# Editing a minibinder against a short subunit dehydrogenase

A phenylalanine near the amino terminus gives this site its most distinctive feature, an aromatic ring in a loop beside a β-strand and several helices. The target is a short subunit dehydrogenase from the Terrabacteria group, possibly a single domain of it, and the binder is a 72-residue minibinder. All structures and binding outcomes here are computed, and none is measured.

Target sequence: MIDQFGRLDVLVNNAGLMLLGPIVGADVEEWERMLSINVQGLLYTTNAALPHLLKAAEDDPRQVADIVNISSIAGRVAWANYGVYNLTKFGVNGFTESLRQEVTKRRVRVGVLEPGGVATELGTHNSGAMREHIDAFVESTEILEAQDIADGIAFMVTRPRRASIAELWVMPTDQA

Starting binder sequence: LLLRIRIDDGTVSIYRDDDGRFYVEIADDDDDDDDGDVVIVTVDVDENGDDRIVVIVVRLPPDIVVAVVLNV

Predicted starting complex, target first:
Amino acid sequence: MIDQFGRLDVLVNNAGLMLLGPIVGADVEEWERMLSINVQGLLYTTNAALPHLLKAAEDDPRQVADIVNISSIAGRVAWANYGVYNLTKFGVNGFTESLRQEVTKRRVRVGVLEPGGVATELGTHNSGAMREHIDAFVESTEILEAQDIADGIAFMVTRPRRASIAELWVMPTDQA
Amino acid sequence: LLLRIRIDDGTVSIYRDDDGRFYVEIADDDDDDDDGDVVIVTVDVDENGDDRIVVIVVRLPPDIVVAVVLNV
Repeated sequence: MIDQFGRLDVLVNNAGLMLLGPIVGADVEEWERMLSINVQGLLYTTNAALPHLLKAAEDDPRQVADIVNISSIAGRVAWANYGVYNLTKFGVNGFTESLRQEVTKRRVRVGVLEPGGVATELGTHNSGAMREHIDAFVESTEILEAQDIADGIAFMVTRPRRASIAELWVMPTDQA
Repeated sequence: LLLRIRIDDGTVSIYRDDDGRFYVEIADDDDDDDDGDVVIVTVDVDENGDDRIVVIVVRLPPDIVVAVVLNV
């Protein structure tokens, strides 16, 4: 796949699944799904992309490459009912910084973008009381749109080569 | 519209239709033509195939290759 293009300059890991609920009595298949999407998927795509990113970082025109991992405010703060989702997003934050330290001197910039509430399908995968709580939050708050995340990604990857944005935390203004 | 990323003069817009399929438009400031190179690959992340990631690889003008990873 990447060989078809001859290079890879930017990897954006934007896959995510948010399934909320109490731990007691939980459906553990939901845990497995979040681990598979939020963690394993990110690791596998990163593993496949890194050799190409490292090579592109040596070449014109940019002489630098980028990884942007989309995490969440749930990678920074924890709440009841977010347990496994928190686990995956805290893990993304930790992994992202660890990888950054390994490759940044080879001019692969690695950063994490951490959005607050965003108008996406993430909340729609929940049901019952969790879905109602999420829907109420969305209805009462002027939340981020996907374009706000895209603008953050673009800003992170268009810095002069000397500058690496290791972490960008973006919140709806209306969300405390 | 799922995501629109602008890098320099190039823009990639990623959409998902009602069937869950992804399609991609590429544009630049001088030309709204979407004839750039695009490859879309679906990868199963579990045995049931209900949870999948999609890797979308695009070449943006003039020669920046971007991979965006999404899930279904």

In the starting model, the binder's sixth strand pairs with the target's backbone from Asp9 to Ala15. Its fourth and fifth strands cover target Met1 and Phe5, its first strand lies along the target helix bearing Ala150, and a binder loop reaches target Arg33 and Ile37. Each round applies edits to the running best and compares the result with it. Edited residues always belong to the binder, and the residues they contact belong to the target.

## Round 1: Asp51→Glu

Asp51, in a binder loop, forms a salt bridge with target Arg33 and rests against Ile37. Lengthening it to glutamate is predicted to be deleterious, and the starting design stays in place. The variant has no reliable pose from which to read contacts. Since the charge is preserved, the extra methylene may put the carboxylate at an unsuitable distance.

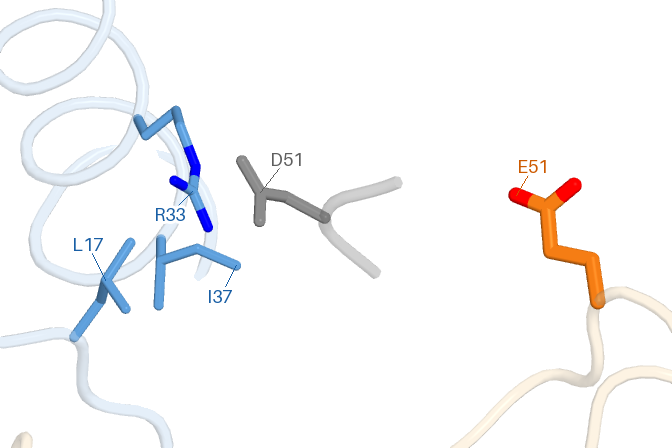
Asp51→Glu, overlaid on the earlier pose near target Leu17, Arg33 and Ile37, with the old side chain gray, the new one orange and target residues blue. Throughout, dashed lines are the polar contacts of just the one model drawn; the description keeps to bonds found in a majority of the models.

## Round 2: Arg59→Tyr

Arg59, on the fifth strand, lies against target Phe5 and hydrogen-bonds to its backbone. Tyrosine here brings a predicted loss and is discarded. Again the complex cannot be modelled with confidence. One possibility is that a long, flexible side chain fits around the target's ring more readily than a rigid aromatic one.

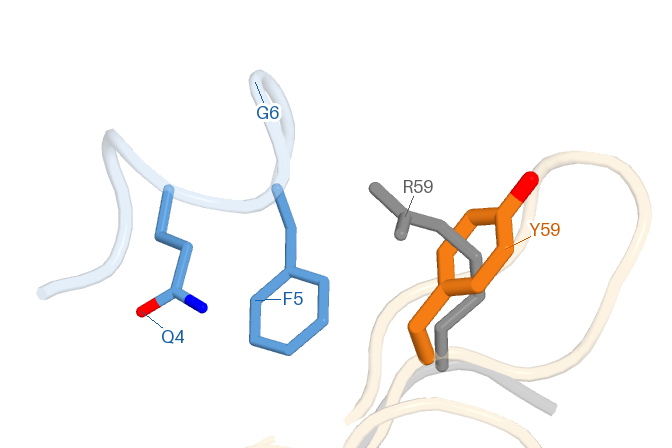
Arg59→Tyr beside target Gln4, Phe5 and Gly6.

## Round 3: Leu3→Met, Val39→Glu and Asp63→Gly

Leu3, on the first strand, contacts target Ala150, and Val39, on the fourth, covers Met1 and Phe5. Asp63, on the sixth, only grazes Arg7 and Asp9. With these edits the modelled interface improves, and the variant becomes the running best.

Glu39 keeps the valine's partners, while Met3 and Gly63 make only marginal contact. Elsewhere, binder Ile5 gains target Ala154, and binder Val45 gains Gln40 and Gly41. Removing an acid near target Asp9 may ease repulsion, but no edit can be credited individually.

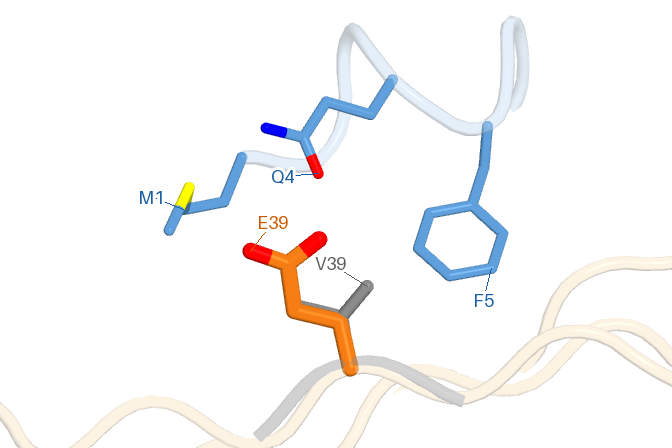
Val39→Glu beside target Met1, Gln4 and Phe5.

## Round 4: Val72→Ala

Val72, the binder's terminal residue, has no lasting contact with the target. Trimming it to alanine is predicted to be beneficial, and the edit is carried forward. Alanine is equally detached. Binder Asp51 gains a hydrogen bond to target Ser36, while binder Asn71 leaves Ile37. Any effect is presumably indirect, since the contacts at position 72 do not explain it.

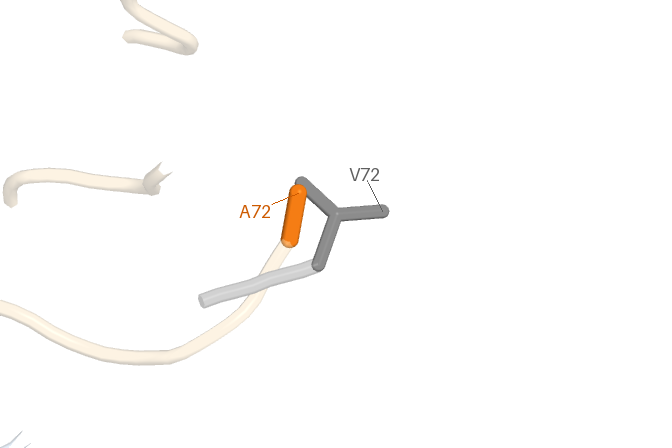
Val72→Ala, with no target residue near enough to be drawn.

## Round 5: Leu2→Met, Val57→Ile and Leu70→Gln

Leu2, on the first strand, brushes target Ala146. Val57, on the fifth, sits against Met1 and Phe5, and Leu70, on the sixth, against Asn14. The combination is expected to reduce affinity and is set aside.

Met2 and Ile57 keep the same partners, and Gln70 hydrogen-bonds to Asn14. However, binder Val55 loses target Met1, and binder Arg59 loses its bond to the Phe5 backbone. The larger isoleucine may displace its neighbours, or the new polar contact may be a poor exchange for leucine's packing.

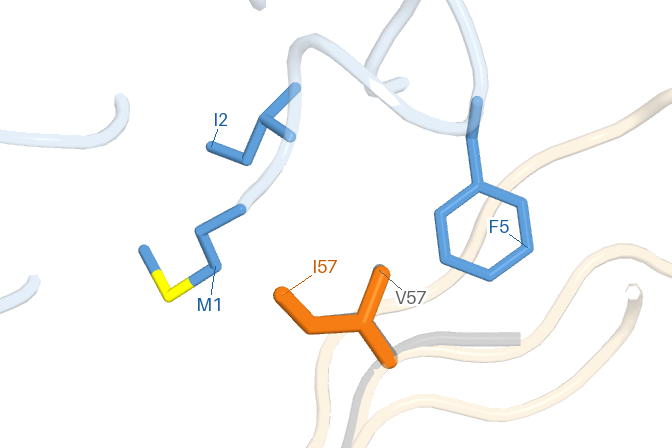
Val57→Ile beside target Met1, Ile2 and Phe5.

## Round 6: Leu2→Gln, Asp37→Gln and Val57→Arg

Leu2 lies at the fringe near target Ala146, the loop residue Asp37 leans on Phe5, and Val57 covers Met1 and Phe5. The modelled interface deteriorates sharply, so none of these edits is kept.

Gln2 remains peripheral, Gln37 loses steady contact, and Arg57 merely skims Phe5, Gly6 and Arg7. Binder Ile5 and Ile7 also lose target Ala154 and Thr158, respectively. Uncovering the hydrophobic patch and placing a positive charge near target Arg7 are both plausible costs.

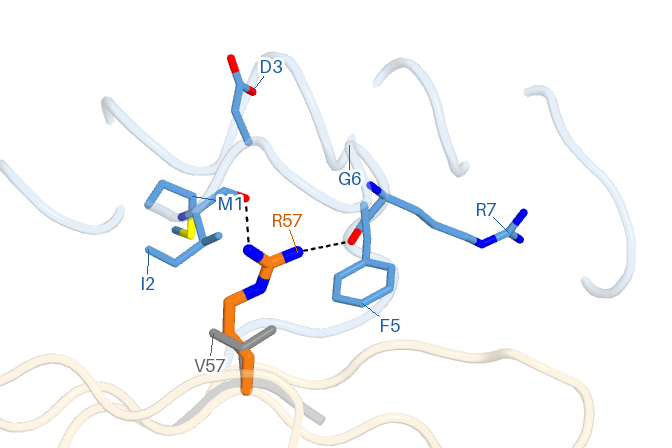
Val57→Arg among target Met1, Ile2, Phe5, Gly6 and Arg7.

## Round 7: Arg16→Asn, Arg59→Leu and Val69→Gln

Arg16, on the second strand, forms a salt bridge with target Glu121, and Arg59 packs against Phe5 and bonds to its backbone. Val69, on the sixth strand, pairs with the backbone of Val12, Asn14 and Ala15, its side chain against Thr45. The result is a large predicted loss, leaving the running best unchanged.

Asn16 gives up the salt bridge, and Leu59 keeps only the packing. Gln69 preserves the strand pairing and adds hydrogen bonds to Asn13, Thr45 and nearby backbone, while binder Asp51 loses target Ser36. Burying an amide may cost more in lost solvation than its bonds repay, although the other edits could also be responsible.

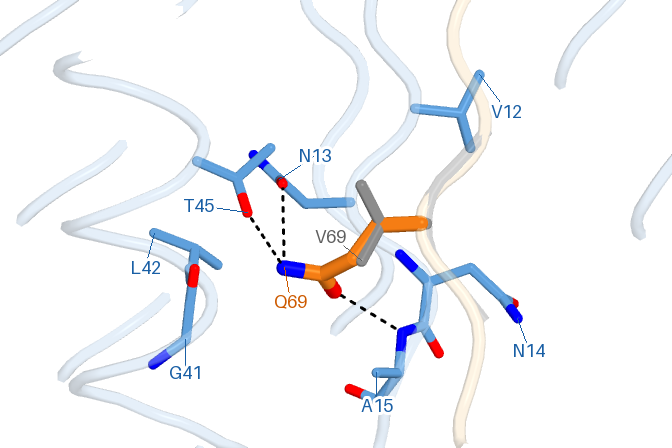
Val69→Gln among target Val12, Asn13, Asn14, Ala15, Gly41 and Thr45.

## Round 8: Ile5→Asn and Ala67→Gln

Ile5, on the first strand, packs against target Ala154. Ala67, in the middle of the sixth, makes backbone hydrogen bonds with Val10 and Val12. The pair is predicted to be strongly deleterious and is rejected. No dependable pose emerges. Asparagine removes hydrophobic surface facing the helix, and glutamine may crowd the paired strands, so either could account for the result.

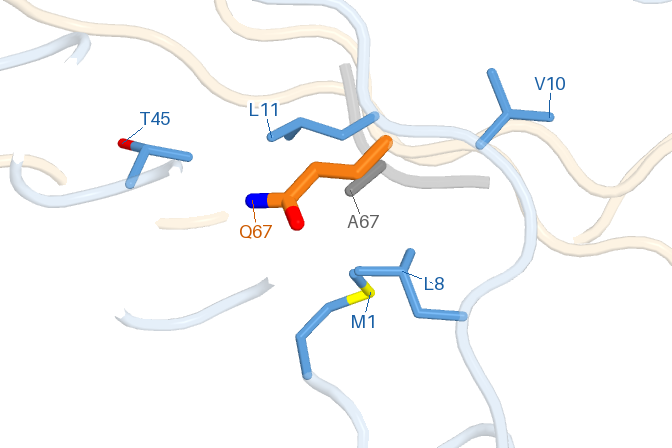
Ala67→Gln near target Met1, Leu8, Val10, Leu11 and Thr45.

## Round 9: Glu39→Lys and Val68→Ile

Glu39 lies over target Met1 and Phe5, and Val68, on the sixth strand, touches Val12. These edits are expected to enhance affinity, and both enter the running best.

Lys39 now packs against Gln4 and Phe5, Ile68 stays on Val12, and binder Pro62 meets target Pro61. Lysine's aliphatic stem may suit the ring's edge, while isoleucine adds nonpolar bulk and still favors a strand. The predicted gain comes even though binder Val55 and Val57 lose Met1 and Arg59 loses its backbone bond, suggesting that these contacts are dispensable.

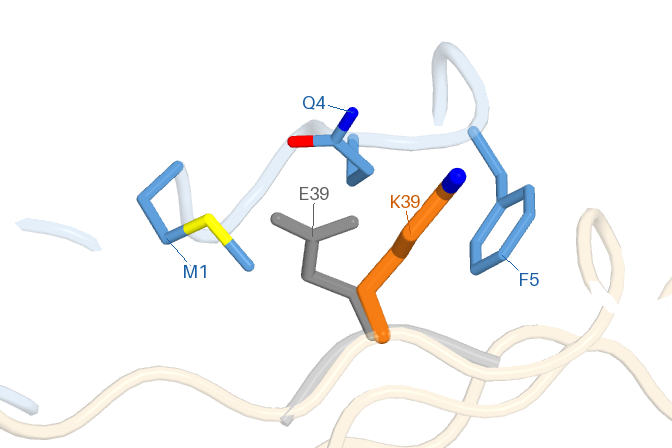
Glu39→Lys beside target Met1, Gln4 and Phe5.

## Round 10: Ile64→Leu

Ile64, early in the sixth strand, rests against target Asp9 and Arg62. The switch to leucine is predicted to be neutral, and the running best stands. Leucine keeps both partners. Binder Ile53 gains target Gly41, while the Pro62 and Ile68 contacts lapse. Lying between charged side chains, this position probably demands no exact shape.

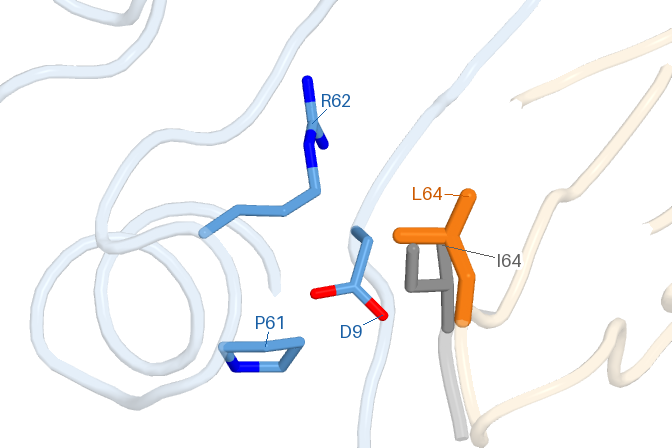
Ile64→Leu beside target Asp9, Pro61 and Arg62.

## Round 11: Ile53→Glu and Val57→Phe

Both positions lie on the fifth strand, where Ile53 lightly touches target Ala15, Ile37, Gly41 and Thr45, and Val57 contacts Phe5. A predicted loss follows, and the pair is dropped.

Glu53 packs on Ala15, and Phe57 spreads across Met1, Ile2 and Phe5. Binder Arg59 regains its backbone bond and Lys39 bonds to target Gln4, but binder Val45 loses Tyr44. A carboxylate in largely nonpolar surroundings may be costly, as may the ring's bulk.

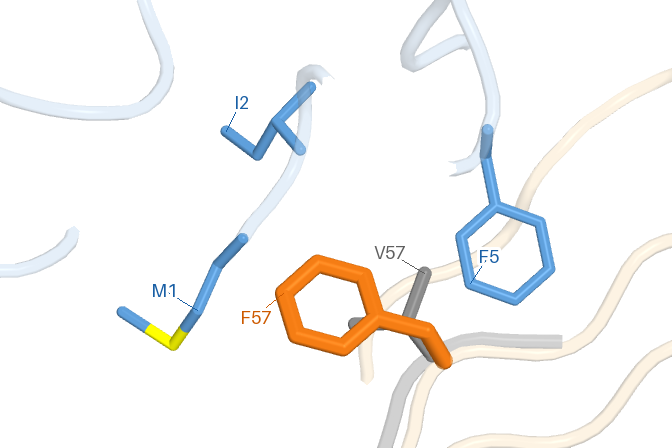
Val57→Phe, made together with Ile53→Glu, beside target Met1, Ile2 and Phe5.

## Round 12: Arg4→Met and Val57→Phe

Arg4, on the first strand, hydrogen-bonds through its backbone to target Gln147, and Val57 contacts Phe5. This variant is expected to reduce affinity and is not adopted.

Met4 retains the backbone bond, and Phe57 again reaches Met1, Ile2 and Phe5. Its presence in both this round and the previous one suggests that the ring is unfavorable despite its broader contact, though it is never tested alone.

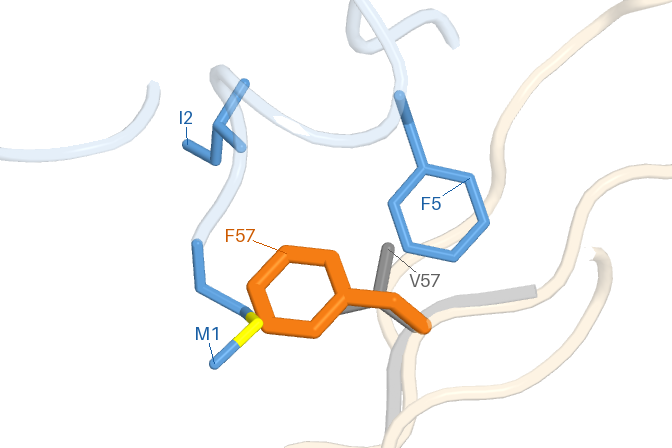
Val57→Phe, made together with Arg4→Met, beside target Met1, Ile2 and Phe5.

## Round 13: Lys39→Glu, Val41→Ala and Leu70→Tyr

Lys39 contacts target Gln4 and Phe5, its strand neighbour Val41 contacts Met1, and Leu70 contacts Asn14. The modelled interface deteriorates, so the running best is retained.

Glu39 returns to Met1 and Phe5, Ala41 still reaches Met1, and Tyr70 only brushes Asn14 and Ala15. Binder Pro62 loses target Pro61. Undoing the lysine, thinning the cover over Met1 and loosening the strand's end could each contribute.

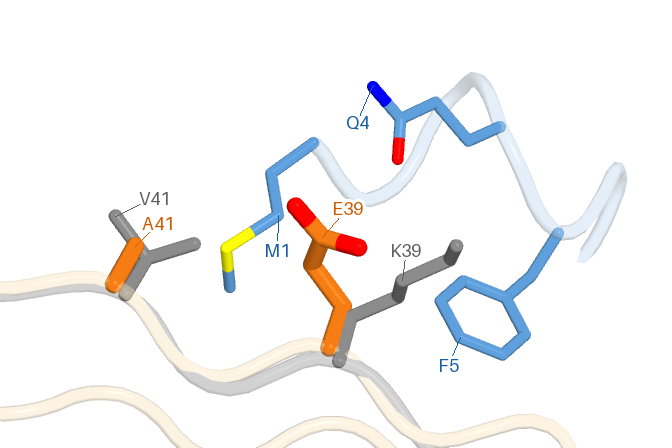
Lys39→Glu and Val41→Ala near target Met1, Gln4 and Phe5.

## Round 14: Arg4→Met and Ile64→Arg

Arg4 makes its backbone bond to target Gln147, and Ile64 lies against Asp9 and Arg62. Predicted affinity is essentially unchanged, and the edits are not carried forward.

Met4 keeps the bond and also packs on Gln147. Arg64 retains both partners and bonds to the Val157 backbone, but brings like charge near target Arg62, so these effects may cancel. The apparent tolerance of Met4 further implicates Phe57 in round 12.

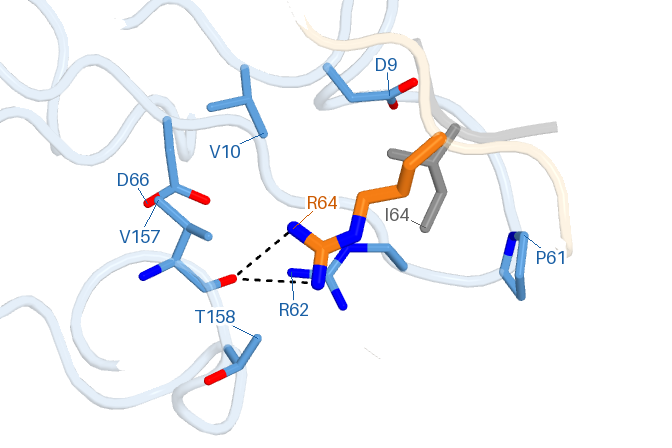
Ile64→Arg among target Asp9, Val10, Pro61, Arg62, Asp66, Val157 and Thr158.

## Round 15: Val66→Ala

Val66, on the sixth strand, packs against target Val10. Shortening it is predicted to be deleterious, and valine stays. Ala66 scarcely reaches Leu8 and Val10, and new contacts around target Met1 and Gln4 do not compensate. This isolated edit suggests that valine's branched side chain supplies useful packing and supports the strand.

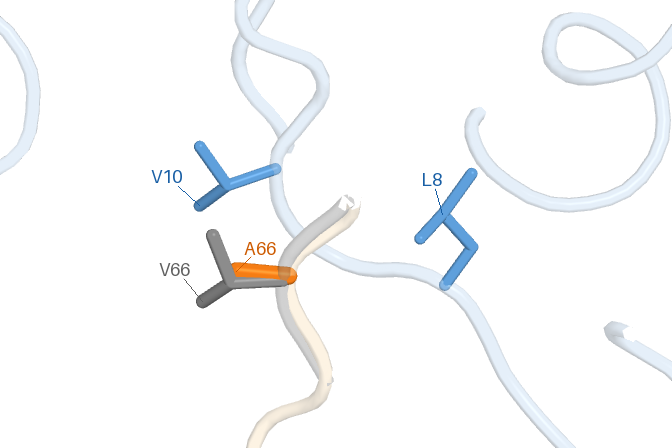
Val66→Ala beside target Leu8 and Val10.

## The resulting design

The best design overall is that of round 9, which differs from the start by Leu3→Met, Val39→Lys, Asp63→Gly, Val68→Ile and Val72→Ala. It represents a large predicted gain over the start, and its interface is modelled with confidence.

Final binder sequence: LLMRIRIDDGTVSIYRDDDGRFYVEIADDDDDDDDGDVKIVTVDVDENGDDRIVVIVVRLPPGIVVAIVLNA

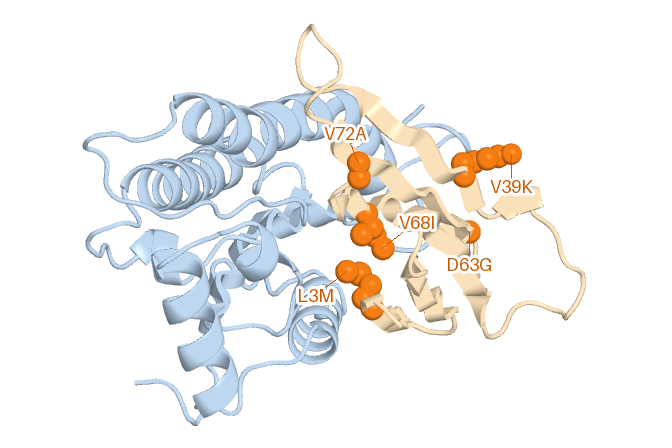
The whole final complex, with the target pale blue, the binder pale orange and side chains that differ from the start as orange spheres.

## What the target wants from a binder

The predictions favor a strand, binder residues 65 to 69, paired with the target's backbone from Asp9 to Ala15 and carrying nonpolar side chains. Val66 against target Val10 has the most direct support. Small Ala67, branched Ile68 and Val69, and the adjoining Leu70 are also favored, on the evidence of combined edits.

Around target Met1 and Phe5, the models prefer compact valines at binder positions 41 and 57, with long, flexible Lys39 and Arg59 alongside. On the flanks, they favor the short acid Asp51 at target Arg33 and Ser36, and hydrophobic Ile5 against target Ala154. Binder Val45 and Ile7 add helix packing but are untested, while positions 4 and 64 appear tolerant.

The predictions argue against lengthening Asp51, shrinking Val66 or placing tyrosine at 59. Less directly, they disfavor larger residues at 57 and polar ones at 5, 53, 67 and 69. Extra hydrogen bonds or wider contact do not by themselves bring a predicted gain on this surface.